Target, a putative quinol monooxygenase from Klebsiella: MNINIVVFIYPEESFFDEMIFLFKKLKHQTDKEDGCLQFDVYLHEEKFILIEKWENQQSIDTHMSKDYTQNFIGDTKPHIIKTEVYRLKGL

Starting binder, a 121-residue nanobody (VHH): QVQLVESGGGLVQAGGSLRLSCAASGFSISNYWSYWYRQAPGKEREWVAAINGGNGSTRYADSVKGRFTISRDNAKNTVYLQMNSLKPEDTAVYYCNVSTWSGVDPGPDYWGQGTQVTVSA

The two are predicted to dock like this:
């Protein structure tokens, strides 16, 4: 069963433009992953919203093991105020 | 039970060196990024350095680049910060931080209690 996720990321104001650049790179690489069915990044006010769909948990674990995912985390975490992640149930 | 314990702080003259340690228990640092932050009196906490426990990739704040080196020893489950060419401006409480996650969820951030570094002119 596919896994649907929404992520909210609240960066420091001064890092917002760099975050846009880094998300574009992450999306470009993530879209190529076999188990990635959807990886869309949106802006709303001063936060980023990720809409993700994955084939299964192994696909997510694989994504998390990628060097580009880990580089994104290392580059961004010091500049993020808050992250919220929600696993969604379809109705 | 997850715990991070910093050690190695102290008083040192400008130009000197110190090595901080952050011993982790209750999880493996090899799976996560580990971070050093510092907070000087009257200032906001600032990021200093980061290391990926798996592949060893490092990141540094501009203010410490070339002087500080972050490293880890996965067998000892410990992160280190080698601080060389210390300046009075480096005086702060230094905190170890690990961001964890479980599957898709970012897990809790774990913080140590801090270790004081004082650099005299």
């Amino acid at each position: 069963m596919n896994i649907n996720i929404v992520v909210f990321i609240y960066p420091e104001e001064s890092f917002f433009d760099e975050m846009i650049f880094l998300f574009k790179k992450l999306k470009h690489q993530t879209d190529k992953e076999d188990g990635c069915l959807q990886f869309d990044v949106y802006l709303h006010e001063e936060k980023f919203i990720l809409i993700e769909k994955w084939e299964n948990q192994q696909s997510i674990d694989t994504h998390m093991s990628k060097d580009y995912t880990q580089n994104f985390i290392g580059d961004t975490k010091p500049h993020i105020i808050k992250t919220e992640v929600y696993r969604l149930k379809g109705l | 039970q997850v715990q991070l314990v910093e050690s190695g702080g102290g008083l040192v003259q400008a130009g000197g060196s110190l090595r901080l340690s952050c011993a982790a228990s209750g999880f493996s640092i090899s799976n996560y990024w580990s971070y050093w932050y510092r907070q000087a009196p009257g200032k906001e906490r600032e990021w200093v350095a980061a290391i990926n426990g798996g592949n060893g990739s490092t990141r540094y704040a501009d203010s410490v680049k070339g002087r500080f080196t972050i490293s880890r020893d996965n067998a000892k489950n410990t992160v280190y910060l080698q601080m060389n060419s210390l300046k009075p401006e480096d005086t702060a409480v230094y905190y170890c931080n690990v961001s964890t996650w479980s599957g898709v969820d970012p897990g809790p951030d774990y913080w140590g209690q801090g270790t004081q570094v004082t650099v005299s002119a």

The site combines a helical stretch of the target, roughly I60 to K77, with the following loop (P78 to I80), helix residues F23 and L26, and strand residues including I5, I9, L50, E52, V85 and R87. The nanobody engages it through all three CDRs and framework residue W47. Both chains are numbered sequentially, without an antibody numbering scheme. All complexes here are computer models, and the binding outcomes are predicted from them rather than measured.

## Mutant 1

The swap is W to G at position 33 in CDR1. The tryptophan lies against target Q70, I73 and G74 and hydrogen-bonds to Q70, including its backbone. The mutant ranks far lower than the starting design. No reliable pose emerges, probably because glycine offers neither a broad surface nor a side-chain donor.

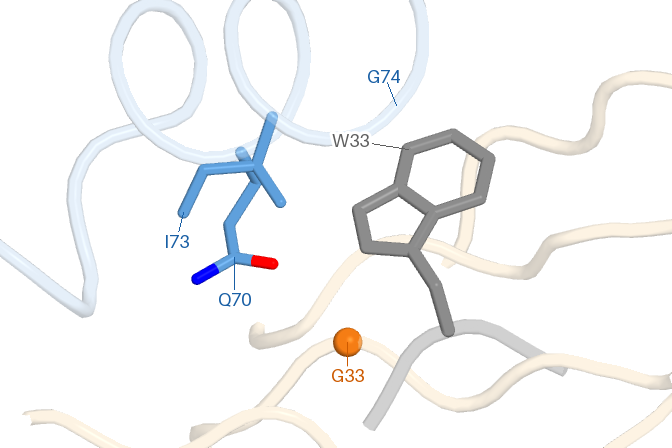
W to G at position 33 beside target Q70, I73 and G74, with the old side chain gray, the new one orange and target residues blue. Only one of the repeated predictions is pictured each time, with dashes for its possible hydrogen bonds; the text counts only contacts that most of the models share.

## Mutant 2

R to Y at position 59 replaces a CDR2 arginine that hydrogen-bonds to target N71 and forms a salt bridge with D75. This is predicted to diminish binding sharply, and the binder's placement becomes uncertain. Neutral tyrosine cannot supply the charge pairing, a likely cause.

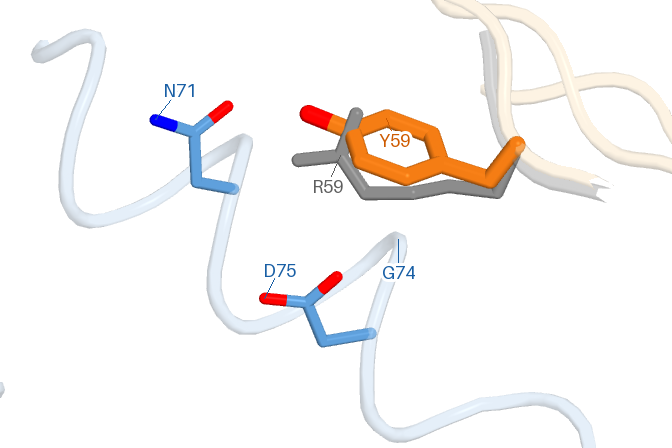
R to Y at position 59, overlaid on the earlier pose, with target N71, G74 and D75.

## Mutant 3

Two swaps come together: Y to L at position 35 in CDR1 and D to P at position 109 in CDR3. Y35 rests on target K77 and P78, and D109 forms a salt bridge with K77. The pair is inferior by the score.

L35 reaches only K77, P109 has no lasting contact, and the pose shifts. Binder S99 trades its hydrogen bond to K77 for packing, and V104 leaves target I5. Either the lost ring or the lost charge could be responsible.

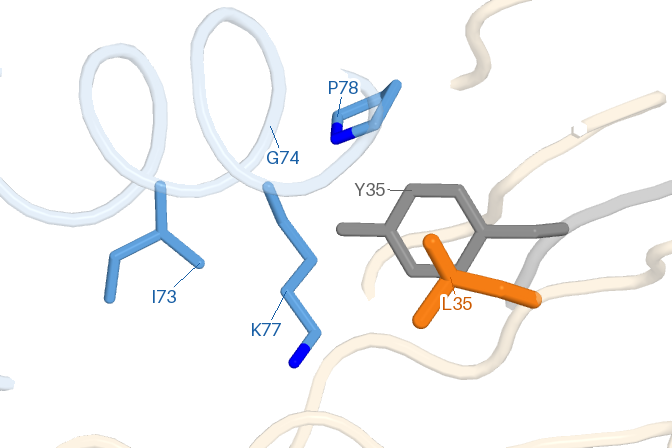
Y to L at position 35, with target I73, G74, K77 and P78.

## Mutant 4

S to E at position 99 alters a CDR3 serine that hydrogen-bonds to target K77. The ranking is essentially unchanged. Glutamate lies against the lysine without forming a salt bridge, suggesting that the serine's hydrogen bond is replaceable.

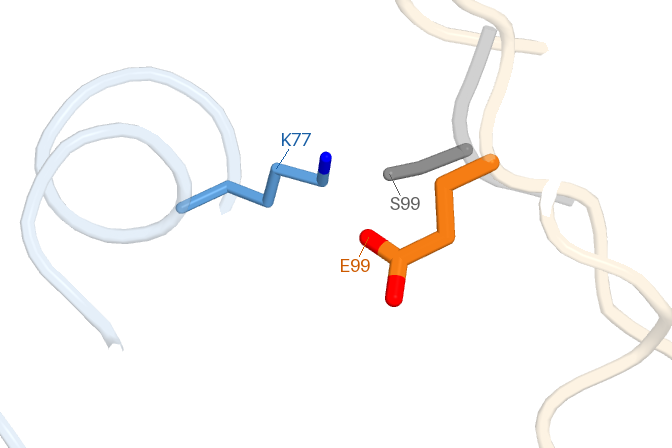
S to E at position 99, with target K77.

## Mutant 5

In CDR3, D105 only grazes target V85 and R87. With D to S at position 105, predicted binding stays about level. Serine still brushes V85, and the hydrogen bond from binder S99 to target K77 disappears. Neither that bond nor the aspartate seems to contribute much.

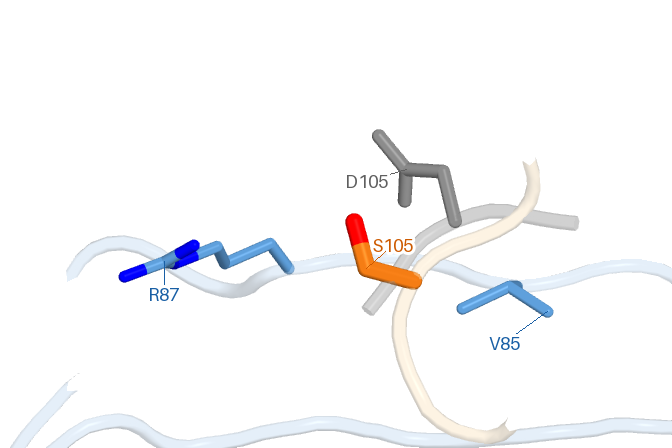
D to S at position 105, with target V85 and R87.

## Mutant 6

This mutant combines S to D at position 102 with D to K at position 105, both in CDR3. S102 has no persistent target contact, and D105 skims V85 and R87. It ranks alongside the starting design. Neither new side chain settles on the target, which may be why the charge changes are tolerated.

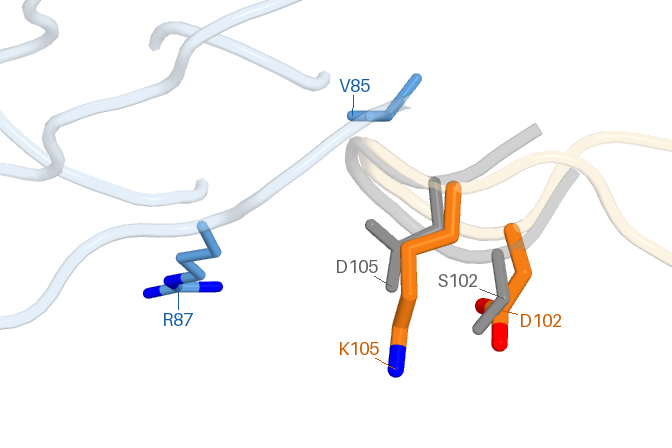
D to K at position 105 and S to D at position 102, with target V85 and R87.

## Mutant 7

V to I at position 104 enlarges a CDR3 side chain that sits against target I5, I60 and R87. The score hardly distinguishes it from the running best. Isoleucine keeps I5 and I60 but not R87, so the extra carbon apparently adds nothing useful.

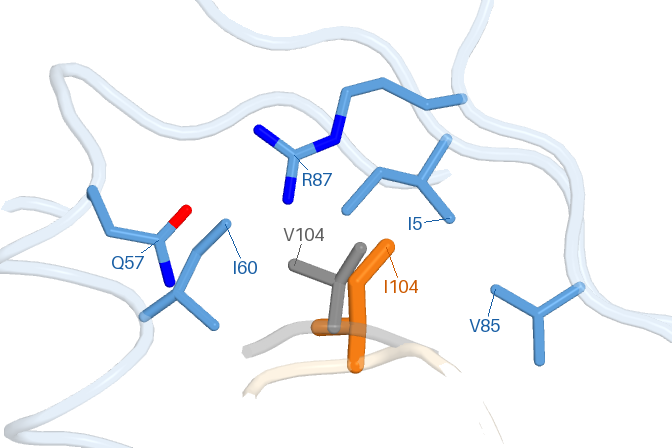
V to I at position 104, with target I5, Q57, I60, V85 and R87.

## Mutant 8

V to T at position 104 puts a polar residue of similar shape in place of the valine contacting target I5, I60 and R87. No real change in binding is predicted, and the starting design remains the running best. Threonine only brushes I5 and I60, and binder S99 loses its hydrogen bond to target K77. Close hydrophobic packing at 104 appears dispensable.

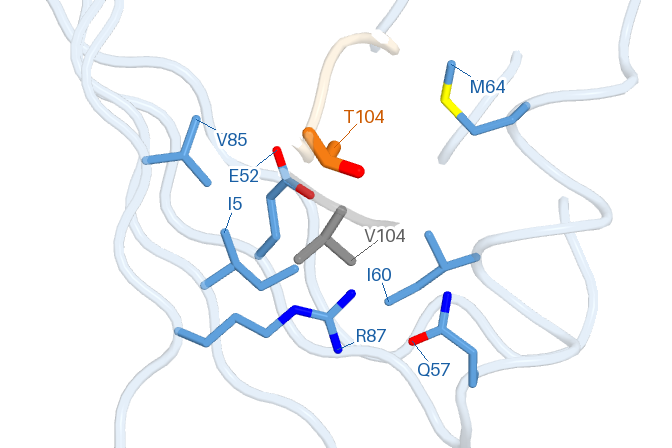
V to T at position 104, with target I5, E52, Q57, I60, M64, V85 and R87.

## Mutant 9

W to F at position 33 substitutes another aromatic for the tryptophan that covers target Q70, I73 and G74 and hydrogen-bonds to Q70. The mutant is expected to be a much weaker binder, and modelling finds no dependable pose. Aromatic character alone seems insufficient: phenylalanine is smaller and lacks the indole NH.

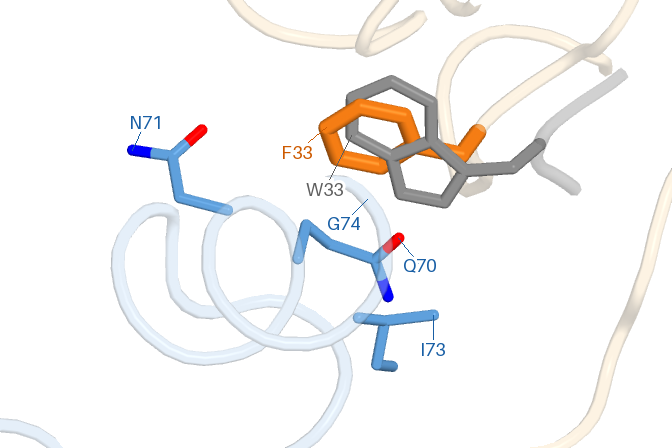
W to F at position 33, with target Q70, N71, I73 and G74.

## Mutant 10

N to F at position 52 in CDR2 accompanies V to E at position 104. Binder N52 hydrogen-bonds to target Q70, while V104 contacts I5, I60 and R87. Together the swaps are predicted to boost binding, and both enter the running best.

F52 now packs against Q70. E104 lies along target I5, I60 and E52, and the S99 hydrogen bond to K77 is lost. The added packing may explain the gain, although E104 sits near a like charge in target E52, which is normally unfavorable. Neither swap is tested alone, so the credit cannot be assigned.

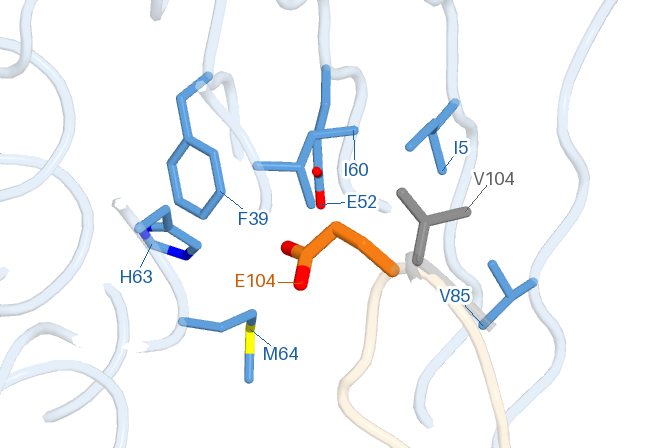
V to E at position 104, with target I5, F39, E52, I60, H63, M64 and V85.

## Mutant 11

S to F at position 57 replaces a CDR2 serine in marginal contact with target N71. It ranks far below the running best. The ring packs against N71 and binder W101 gains contact with target M64, so the contacts do not explain the drop.

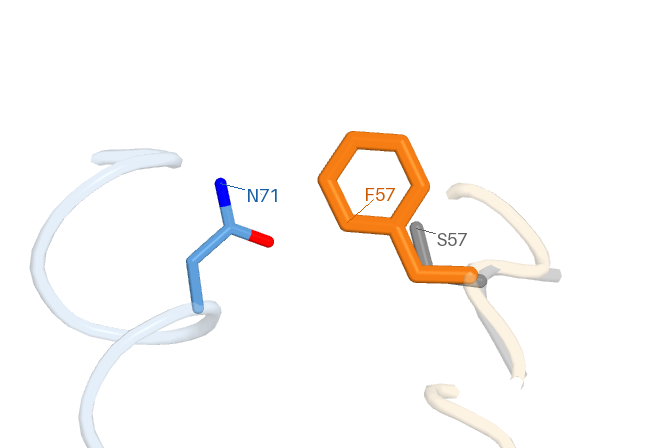
S to F at position 57, with target N71.

## Mutant 12

The swaps are W to S at position 33 and D to E at position 105. W33 hydrogen-bonds to target Q70 and covers Q70, I73 and G74, whereas D105 just reaches R87. The combination is predicted to destabilize the complex severely, and no convincing pose is found. Losing the tryptophan is the likelier cause, given the earlier swaps at both positions, though it is not isolated here.

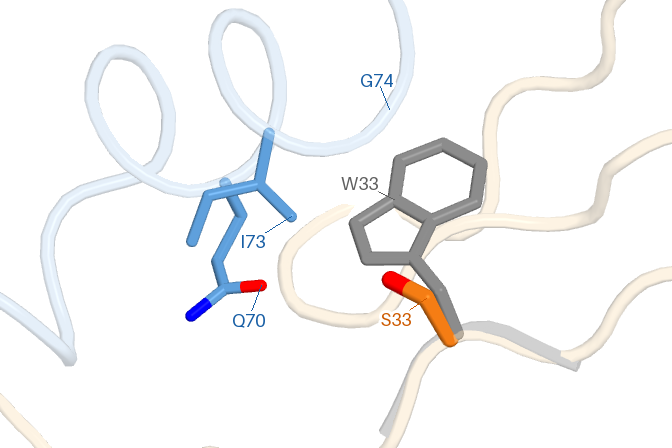
W to S at position 33, overlaid on the earlier pose, with target Q70, I73 and G74.

## Mutant 13

D to S at position 109 changes the aspartate that forms a salt bridge with target K77. The mutant ranks lower. Serine makes no sustained contact, which points to a useful role for the charge pair and may account for part of the decline in mutant 3.

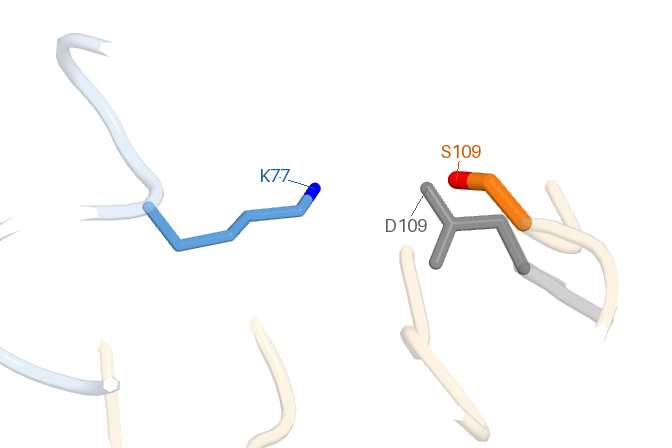
D to S at position 109, with target K77.

## Mutant 14

G to M at position 103 adds a side chain to a CDR3 residue that only skirts target V7 and V85. The result is far superior by the score and becomes the running best.

Methionine reaches target I9, F23, L26 and F72. Binder W47 gains contact with target H79, while N97 loses its hydrogen bond to K77. The long, flexible side chain probably fills a hydrophobic pocket that glycine leaves empty.

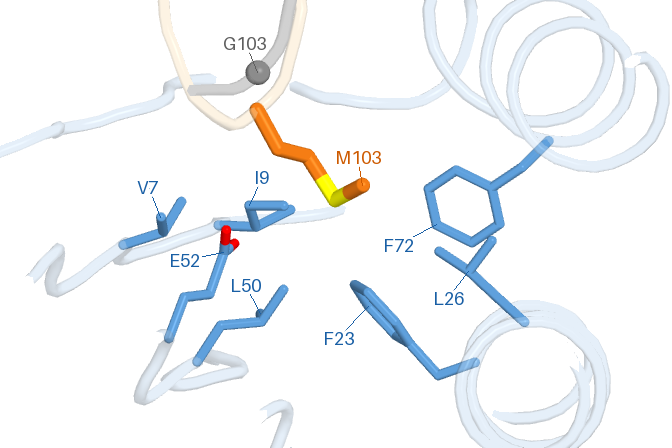
G to M at position 103, with target V7, I9, F23, L26, L50, E52 and F72.

## Mutant 15

M to I at position 103 is paired with D to Y at position 109. M103 nestles among target I9, F23, L26 and F72, and D109 pairs with K77. A much weaker binder is expected.

Isoleucine only grazes target V7, E52 and V85, and tyrosine leans on K77 without a salt bridge. Contacts from binder W47 to H79 and from E104 to I60 also vanish. The shorter, branched isoleucine seems unable to reach into the pocket, but the lost charge probably contributes too.

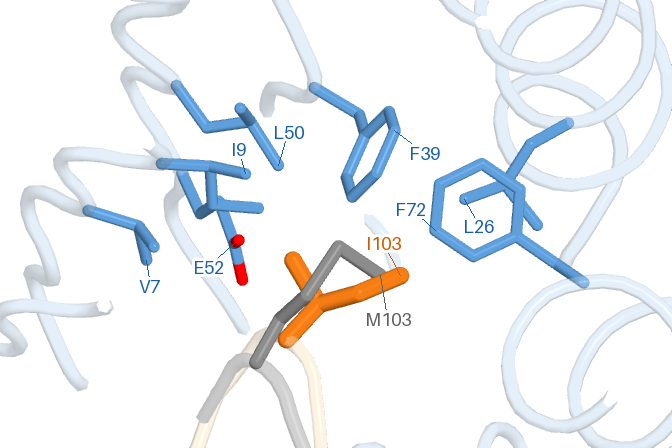
M to I at position 103, with target V7, I9, L26, F39, L50, E52 and F72.

## Mutant 16

S to G at position 57 comes with S to D at position 102. S57 lightly touches target N71, and S102 by now rests against M64. The pair is predicted to diminish binding greatly.

G57 has no stable contact and D102 only brushes M64. Binder W47 loses target H79, and M103 loses I9. Aspartate at 102 is tolerated in mutant 6, where that position is off the target, but may suit the nonpolar M64 poorly. Glycine could equally be loosening CDR2.

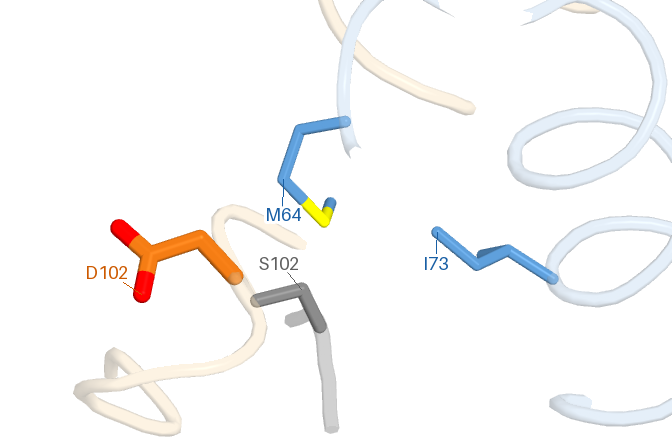
S to D at position 102, with target M64 and I73.

## Mutant 17

P to E at position 108 changes a CDR3 residue with no regular target contact. The swap is predicted to stabilize the complex and joins the running best.

Glutamate does not engage the target either. However, binder W101 gains target I9, and M103 moves from I9 to L50. The effect is probably indirect, with removal of the rigid proline perhaps letting the loop settle differently.

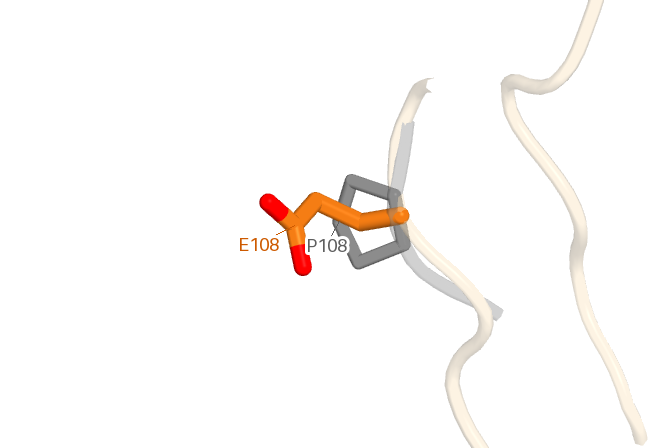
P to E at position 108, with no target residue close enough to be drawn.

## Mutant 18

Y to V at position 35 replaces the ring lying against target K77 and P78. The mutant ranks far lower and is not carried forward. Valine retains only K77, and binder W101 loses target I73 and K77. As with leucine in mutant 3, a smaller side chain misses P78, and the tyrosine may also help position W101.

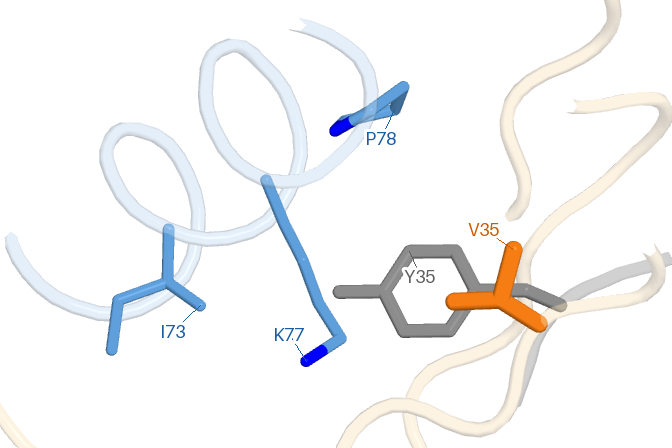
Y to V at position 35, with target I73, K77 and P78.

## Final design

The overall best is mutant 17, which carries F52, M103, E104 and E108. It ranks far higher than the starting design, and its interface is predicted with confidence.

Final sequence: QVQLVESGGGLVQAGGSLRLSCAASGFSISNYWSYWYRQAPGKEREWVAAIFGGNGSTRYADSVKGRFTISRDNAKNTVYLQMNSLKPEDTAVYYCNVSTWSMEDPGEDYWGQGTQVTVSA

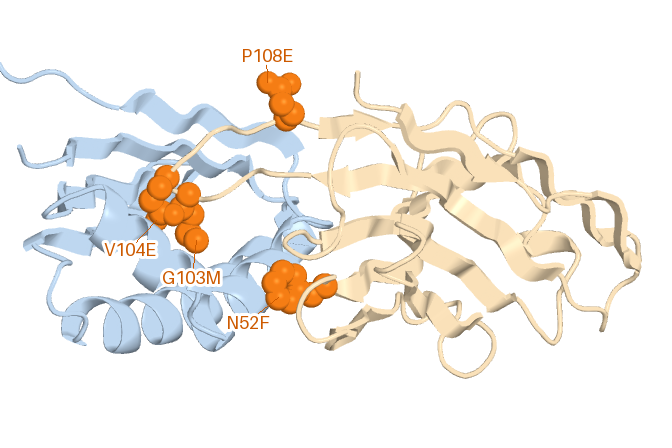
The whole final complex, with the target pale blue, the binder pale orange and side chains that differ from the start as orange spheres.

The predictions favor a binder that holds the target helix and reaches into the hydrophobic pocket beside it. On the helix they favor tryptophan at 33 for both packing and hydrogen bonding to target Q70, a positive arginine at 59 for N71 and D75, and tyrosine at 35 over K77 and P78. For the pocket they favor a long, unbranched nonpolar residue at 103, where methionine finally contacts target L26, L50 and F72. Nearby, binder W101 lies against target I9, I73, K77, I80 and T83 and hydrogen-bonds to T83, although it is never varied.

Aspartate is preferred at binder position 109, even though its salt bridge to target K77 is not among the final model's contacts. Glutamate outranks proline at 108, and F52 and E104 are supported only as a pair. Positions 99, 104 and 105 tolerate the alternatives tried in the starting design. The predictions disfavor smaller residues at 33 and 35, loss of charge at 59 or 109, and a bulky ring at 57. Isoleucine at 103, glycine at 57 and aspartate at 102 near target M64 also warrant caution, though each is tested only alongside another swap.